# Substitutions in a minibinder against an Actinomycetes NAD(P)H-binding protein

The surface that this binder covers on its target, an NAD(P)H-binding protein from Actinomycetes, has two main parts. One is a strand near the end of the target sequence, with a helix and loops beside it. The other is a helix near the start, whose face mixes nonpolar side chains with an arginine.

Target sequence, possibly a single domain of the protein: MRVFLAGATGAIGRRLVPLLTANGHEVIGTTRSPDKGESLRRLGAEPVVMDGLDRGAVLQAVTGAEPDIVIQQQTALSGKLNMRRFDQSFAVTNELRIRGTQYLLEAAIAAGASRLLAQSYTGRPMVWF

Starting design, a minibinder of 67 residues: RSLTVIEPNPPEDDDEVTEGALFATDDDTYTYLFLRGDEVVEFSVPASELQRLVDAGLANIYEVPYD

Backbone model:
């Protein structure tokens, strides 16, 4: 299947891309950094540079990819969570989880995808209805 | 038509777990990845057991209808 992986360069994404390709999936992986395209290609993904908080860019990237499955893995966290530092790192990550997931949901529908795999997160439940 | 949404929920009482992903590796298997500290932990379940993950609160599944 064709998989659109939003946020493909983090710790989960670096493990997930090889697993998907080993199972015969074609992976389009996003990054916010233009200079990370080579690392995504080495993992086996086709890179797309995308700002997950730019609704138009998300809609264009997802519909252009024509995916069967959309996966949300975007975060502003570096994969580290400190209980004493919930402040701005959580605020930016919550924007990506709430707004970014909403944009991916809209884009998955517009592209005719069958499945959205949302990102898990410890904390308050997300609501995107 | 509808969009199936799958939402992995790692156990919230483990402070080292920061994020997770649940994806179908083939028609019959789901793989759960979660980040615990700096280590990625992986396990797979048969698709027939996905409801057991939902019942345990480790995943939510719902449909979003669209036109």
């Amino acid at each position: 299947m064709r998989v659109f992986l939003a946020g493909a360069t983090g710790a989960i994404g670096r493990r997930l891309v090889p697993l998907l390709t080993a199972n015969g999936h074609e992976v389009i992986g996003t990054t916010r950094s233009p200079d990370k395209g080579e690392s995504l290609r080495r993992l086996g993904a086709e890179p797309v540079v995308m700002d997950g908080l730019d609704r138009g860019a998300v809609l264009q990237a997802v519909t252009g990819a024509e995916p069967d499955i959309v996966i949300q893995q975007q975060t502003a966290l570096s994969g580290k969570l400190n209980m004493r530092r919930f402040d701005q790192s959580f605020a930016v990550t919550n924007e990506l989880r709430i707004r970014g997931t909403q944009y991916l949901l809209e884009a998955a529908i517009a592209a005719g995808a069958s499945r959205l795999l949302a990102q898990s997160y410890t904390g308050r439940p997300m609501v995107w209805f | 038509r509808s969009l199936t949404v799958i939402e992995p929920n790692p156990p919230e009482d483990d402070d080292e777990v920061t994020e997770g992903a649940l994806f179908a590796t083939d028609d019959d298997t789901y793989t759960y990845l979660f980040l615990r500290g700096d280590e990625v932990v992986e396990f797979s379940v048969p698709a027939s057991e996905l409801q057991r993950l939902v019942d345990a609160g480790l995943a939510n599944i719902y449909e979003v209808p669209y036109d």

All structures and binding effects described here are computed, and none comes from an experiment. Each trial alters the best design so far, called the current lead, and is compared with it. Substitutions carry forward only when the variant comes out ahead.

## Trial 1: E7D+Y66F

E7D+Y66F underperforms the starting design in silico. Binder E7, on the first strand, only grazes target A118, while binder Y66, on the fifth, rests against target I109. The substitutions shorten an acidic side chain and remove a ring hydroxyl. The variant cannot be placed reliably on the target, so neither change can be singled out.

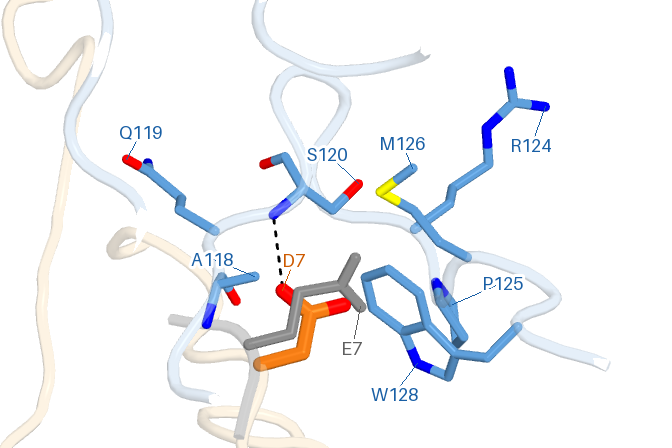
E7D is shown near target A118, S120, P125 and M126, with the old side chain gray, the new one orange and target residues blue. Throughout, dashed lines are the polar contacts of just the one model drawn; the description keeps to bonds found in a majority of the models.

## Trial 2: E12P

E12P is predicted to be harmless but brings no gain. Binder E12 sits in a loop that brushes target Y121 and G123. Proline removes its charge and restricts the backbone, which such a peripheral site may tolerate, although the variant's placement is uncertain.

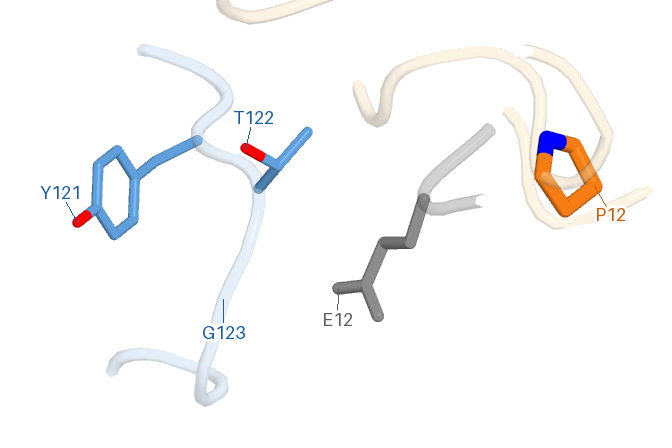
E12P is laid onto the earlier design's pose, beside target Y121, T122 and G123.

## Trial 3: V5D+T25L

V5D+T25L comes out behind in the prediction. In the current lead, binder V5 on the first strand lies against target L116, and binder T25 on the second makes a backbone hydrogen bond to target H25. Putting a charge beside leucine is plausibly costly, but with two changes and no dependable model of the complex, that remains an inference.

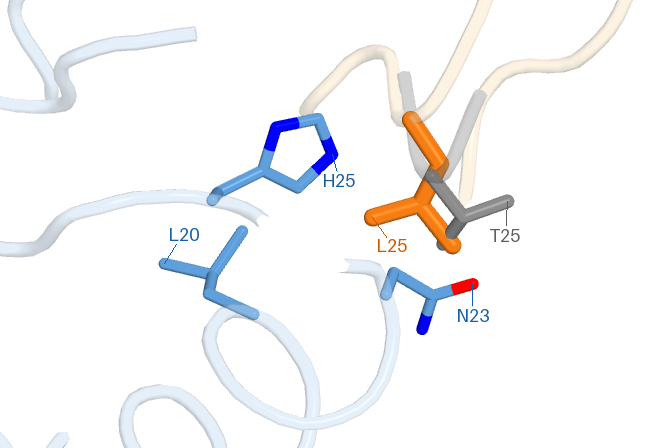
T25L is shown with target L20, N23 and H25.

## Trial 4: N9D

N9D is predicted to be harmful. Binder N9, in the loop after the first strand, makes only glancing contact with target S120. Aspartate keeps nearly the same shape and adds a negative charge. The variant has no reliable pose, and the old contact does not explain the loss.

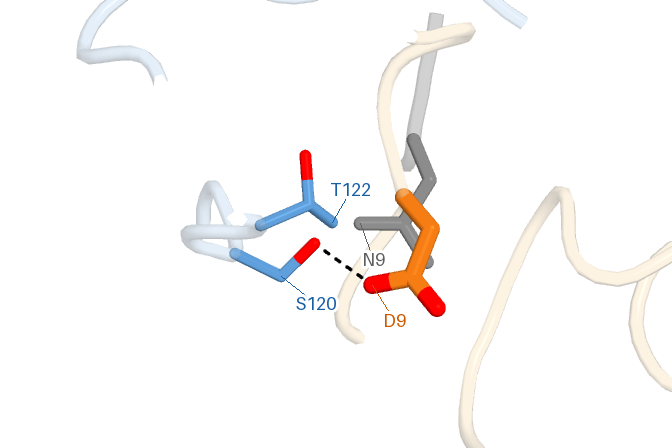
N9D appears beside target S120 and T122.

## Trial 5: L3I+P8A

L3I+P8A outperforms the starting design in silico and becomes the current lead. Both positions lie on the binder's first strand. L3 contacts target A108, S114, R115 and L116, whereas isoleucine gives up L116 and adds L105 and I109 on the target's helix. Binder P8 rests on target S120, while alanine forms backbone hydrogen bonds with the backbone of target A118 and S120.

Proline lacks the amide hydrogen used in strand pairing, so replacing it plausibly lets the pairing run further. Either substitution could supply the gain, which comes despite lost contacts at binder P10, E19 and T25.

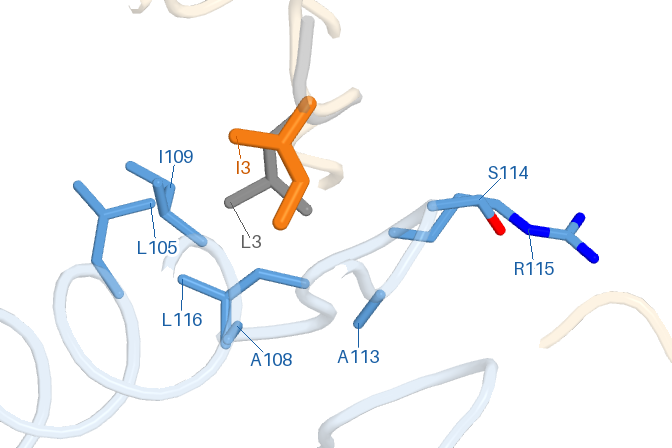
L3I is shown among target L105, A108, I109, S114, R115 and L116.

## Trial 6: E7N

With E7N, the prediction comes out about level, and the current lead stays. Binder E7 now lies against target S120. The shorter, neutral asparagine only skims that residue and its neighbours, while binder Y62 gains contact with target F129. A negative charge at position 7 seems dispensable in this design.

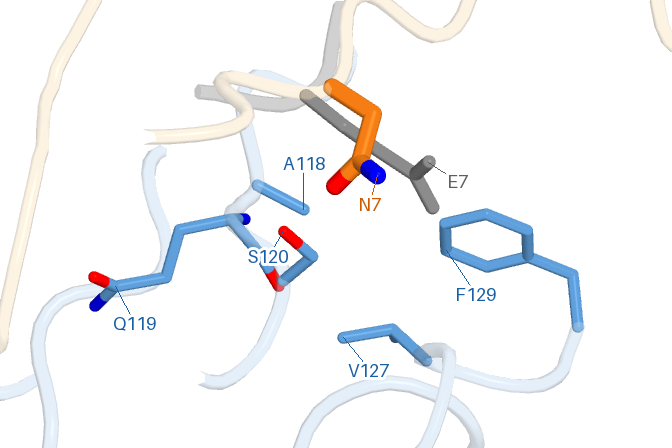
E7N appears with target A118, Q119, S120 and V127.

## Trial 7: D15Q

D15Q makes no clear difference in silico and is not kept. Neither side chain at this binder loop position holds a lasting contact with the target, which probably explains the tolerance. A new contact between binder E19 and target T75 brings no evident benefit.

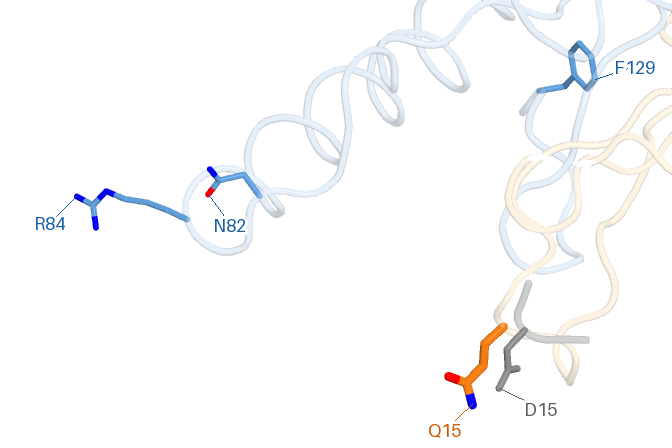
D15Q is shown with target N82, R84 and F129.

## Trial 8: E19F

E19F underperforms the current lead in silico. Binder E19, on the second strand, lightly touches target I12 and a polar group made of Q73, T75, R97 and Q119. Phenylalanine presses against target L77, T93, R97 and Q119. Closer packing is not automatically better, and a bulky nonpolar ring may be a poor match for these largely polar surroundings.

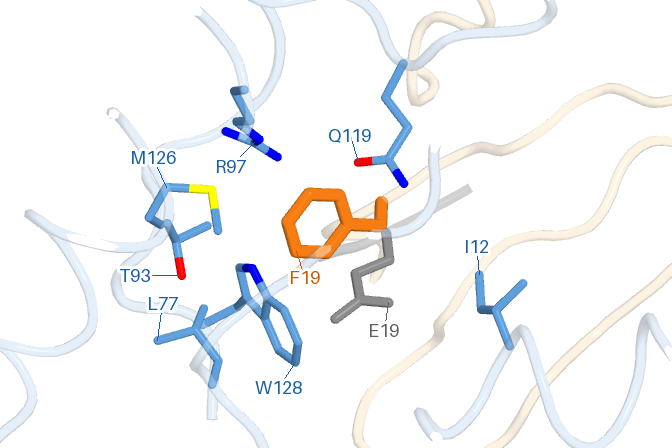
E19F is shown among target L77, T93, R97 and Q119.

## Trial 9: G20A

G20A comes out ahead in the prediction and joins L3I+P8A in the current lead. Before and after, this residue on the binder's second strand makes backbone hydrogen bonds to target Q73 and Q119, so the contacts alone do not explain the gain. Alanine is less flexible than glycine and may help hold the backbone in its bonding shape.

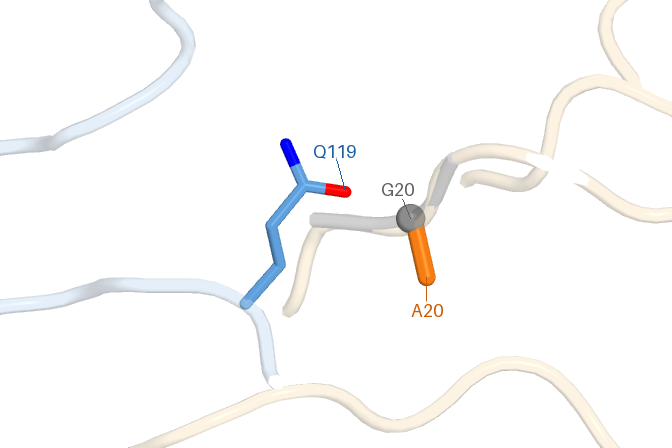
G20A appears next to target Q119.

## Trial 10: V64G+Y66M

The pair V64G+Y66M is predicted to be harmful. On the binder's fifth strand, V64 grazes target L105, V127 and W128, and Y66 leans on target I109. Afterwards, methionine contacts target F129 instead, and glycine merely brushes that same residue. Binder Y62 also loses target P125 and V127. Glycine may loosen the strand, or the missing ring may matter, and this trial cannot separate the two.

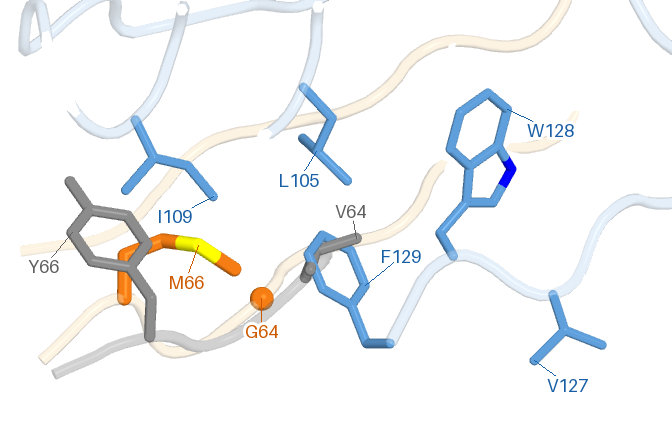
V64G+Y66M is shown with target L105, I109, V127, W128 and F129.

## Trial 11: V5Y+F23S

V5Y+F23S roughly ties with the current lead in silico and is not adopted. Tyrosine at binder position 5 keeps valine's contact with target L116 and extends to A118, V127 and F129. On the binder's second strand, F23 covers target L16 and L20, but the small, polar serine reaches only L16. A gain may offset a loss, or both substitutions may be nearly neutral.

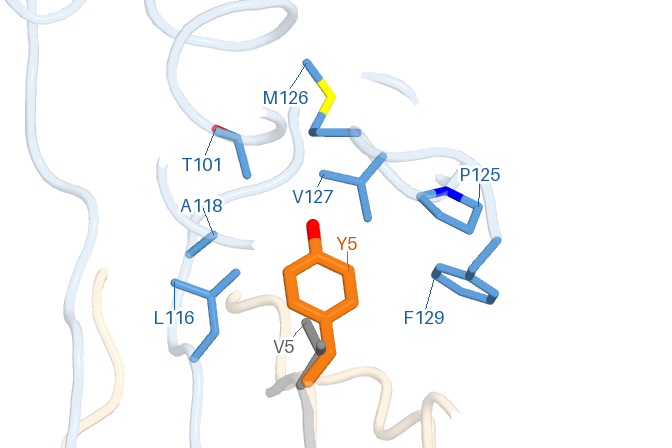
V5Y appears among target L116, A118, V127 and F129.

## Trial 12: A8M+E19K

A8M+E19K comes out far behind in the prediction. Methionine at binder position 8 preserves the backbone pairing with target A118 and S120. Binder E19 now rests on target T75, whereas lysine lies against target I12 and Q119 and hydrogen-bonds to Q73. Meanwhile, binder A20 loses its own bond to target Q73.

Lysine may compete for that partner, and its positive charge may sit badly near target R97. A contribution from methionine cannot be excluded.

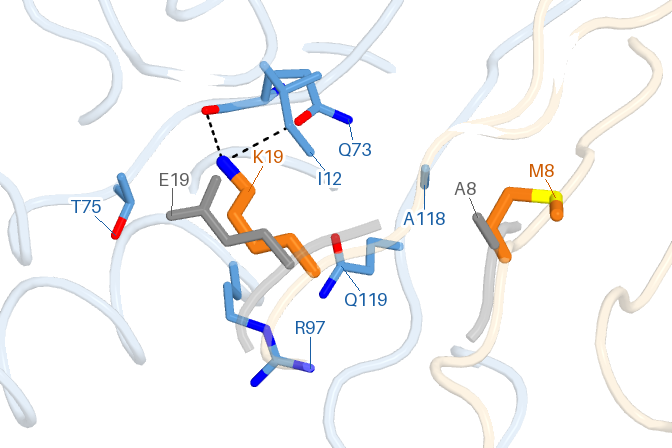
A8M+E19K is shown with target I12, Q73, T75, R97, A118 and Q119.

## Trial 13: E7Q+E19Y

In silico, E7Q+E19Y underperforms by a wide margin. Binder E7 now contacts target A118, S120 and P125 and hydrogen-bonds to the backbone of M126, and glutamine retains much of this. Tyrosine at binder position 19 loses target T75 and only skims Q119, while binder A20 loses its backbone bonds to target Q73 and Q119.

Together with E19F, this suggests that a ring fits poorly at position 19, though E7Q is not tested alone.

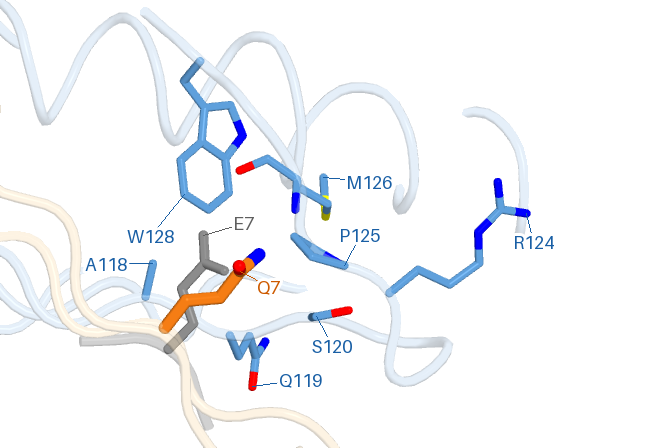
E7Q appears with target Q119, S120, P125, M126 and W128.

## Trial 14: V64T

V64T is predicted to be harmful. Threonine resembles valine in shape but replaces a methyl group with a hydroxyl. The faint contacts of binder position 64 with target L105, V127 and W128 fade, and binder Y62 again loses target P125 and V127. A nonpolar side chain here may help seat the fifth strand, which would also fit the result with V64G+Y66M.

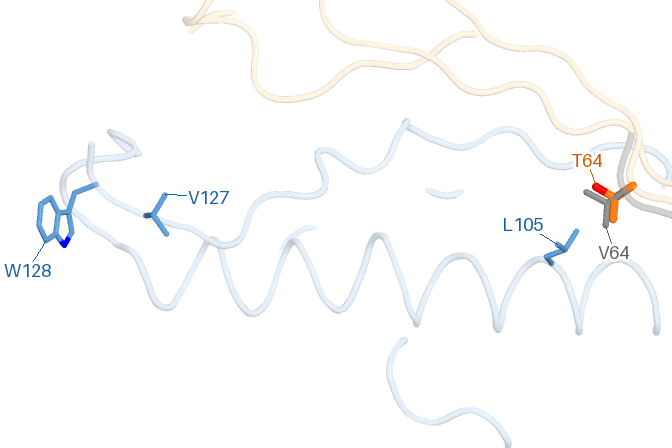
V64T is shown beside target L105, V127 and W128.

## Trial 15: L22V+L35A

The prediction puts L22V+L35A behind the current lead. Binder position 22, on the second strand, grazes target L117 either way. On the third strand, binder L35 covers target A11 and I12, but alanine reaches only I12, and nearby binder L33 loses target I12 and L16. Thinner nonpolar coverage of this helix is a likely cause, although neither substitution is isolated.

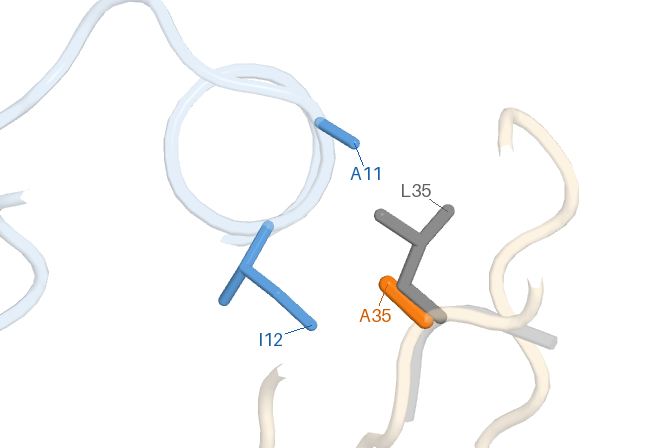
L35A appears next to target A11 and I12.

## Trial 16: R1G+Y32L

R1G+Y32L is predicted to be helpful, and both substitutions enter the current lead. Neither binder position 1, which opens the first strand, nor position 32, on the third, holds a consistent contact with the target before or after. Binder V40 even loses a backbone hydrogen bond to target R15. The contacts leave this gain unexplained, and an effect on the binder's own fold is only a possibility.

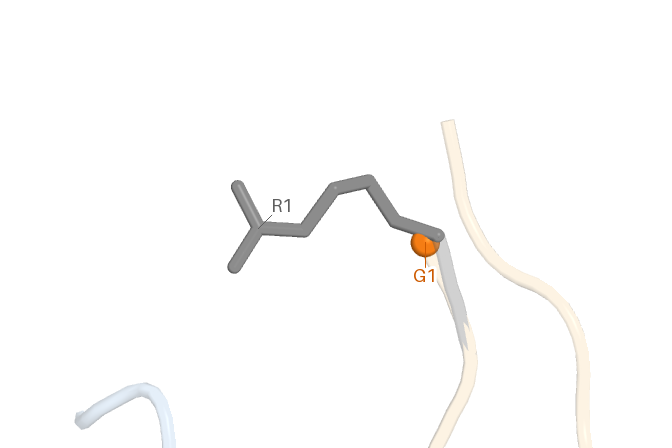
R1G is shown with no target residue close enough to be drawn.

## Trial 17: A24P+V40I

A24P+V40I comes out about even in the prediction, leaving the current lead in place. On the binder's second strand, A24 brushes target R115, and proline adds only faint contacts. On the fourth, binder V40 rests against target A11, I12 and R15, and isoleucine keeps I12 and R15. The extra carbon appears to offer little.

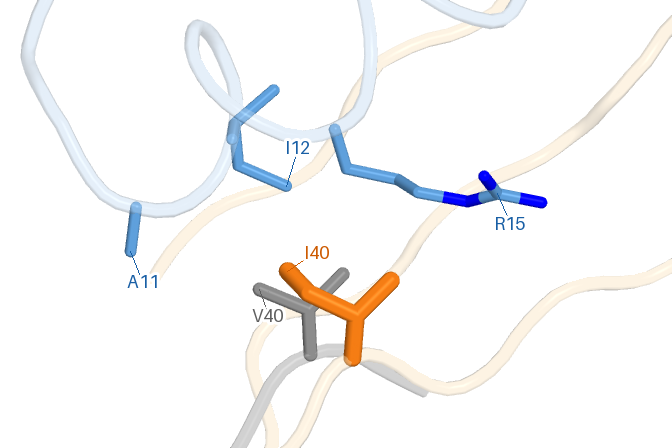
V40I is shown beside target A11, I12 and R15.

## Trial 18: T25L+V40I

T25L+V40I is predicted to be harmless, with no gain to carry forward. Leucine at binder position 25 settles against target N23, which threonine only grazes. Binder I40 keeps all of valine's partners, while binder E42 loses contact with target L19. The tolerance of T25L here points toward V5D as the problem in trial 3, although the surrounding design differs.

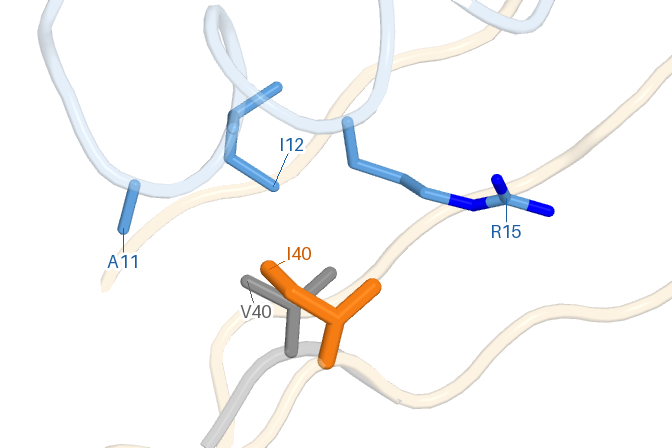
V40I appears in this variant with target A11, I12 and R15.

## The final design

The best design overall comes from trial 16 and carries R1G+L3I+P8A+G20A+Y32L. It far outperforms the starting design in silico, and its interface is modelled with confidence.

Final sequence: GSITVIEANPPEDDDEVTEAALFATDDDTYTLLFLRGDEVVEFSVPASELQRLVDAGLANIYEVPYD

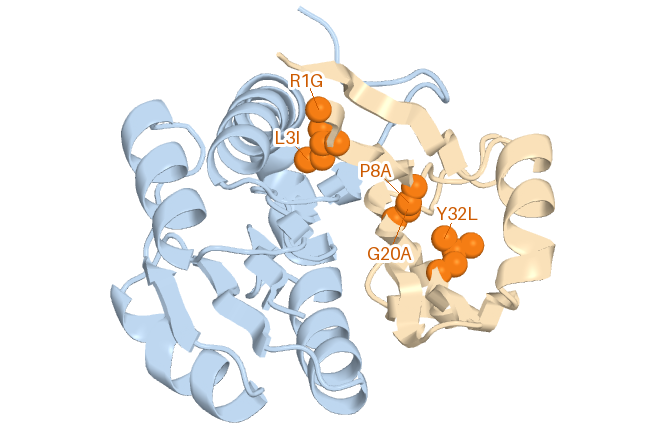
The whole final complex shows the target in pale blue and the binder in pale orange, with side chains that differ from the start as orange spheres.

## What this target wants from a binder

The predictions favor a binder strand that pairs with the target's, through the backbone of binder T4, I6 and A8 and that of target S114, L116, A118 and S120. Position 8 seems best served by a residue with an amide hydrogen, such as alanine. Nonpolar packing flanks this pairing, with binder I3 and Y66 against the target helix bearing I109, and binder V5 against target L116.

On the target's early helix, the favored design covers A11, I12, L16, L19 and L20 with the nonpolar binder residues F23, L33, L35 and V40. Binder E42 adds a salt bridge to target R15, though no trial tests its value. At the polar patch, the predictions prefer glutamate at binder position 19 and alanine at 20, whose backbone bonds to target Q73 and Q119.

The predictions disfavor phenylalanine at binder position 19, aspartate at 9 and threonine at 64. With less certainty, because the substitutions come in pairs, they also argue against lysine or tyrosine at 19, aspartate at 5, a shortened side chain at 35 and replacing Y66.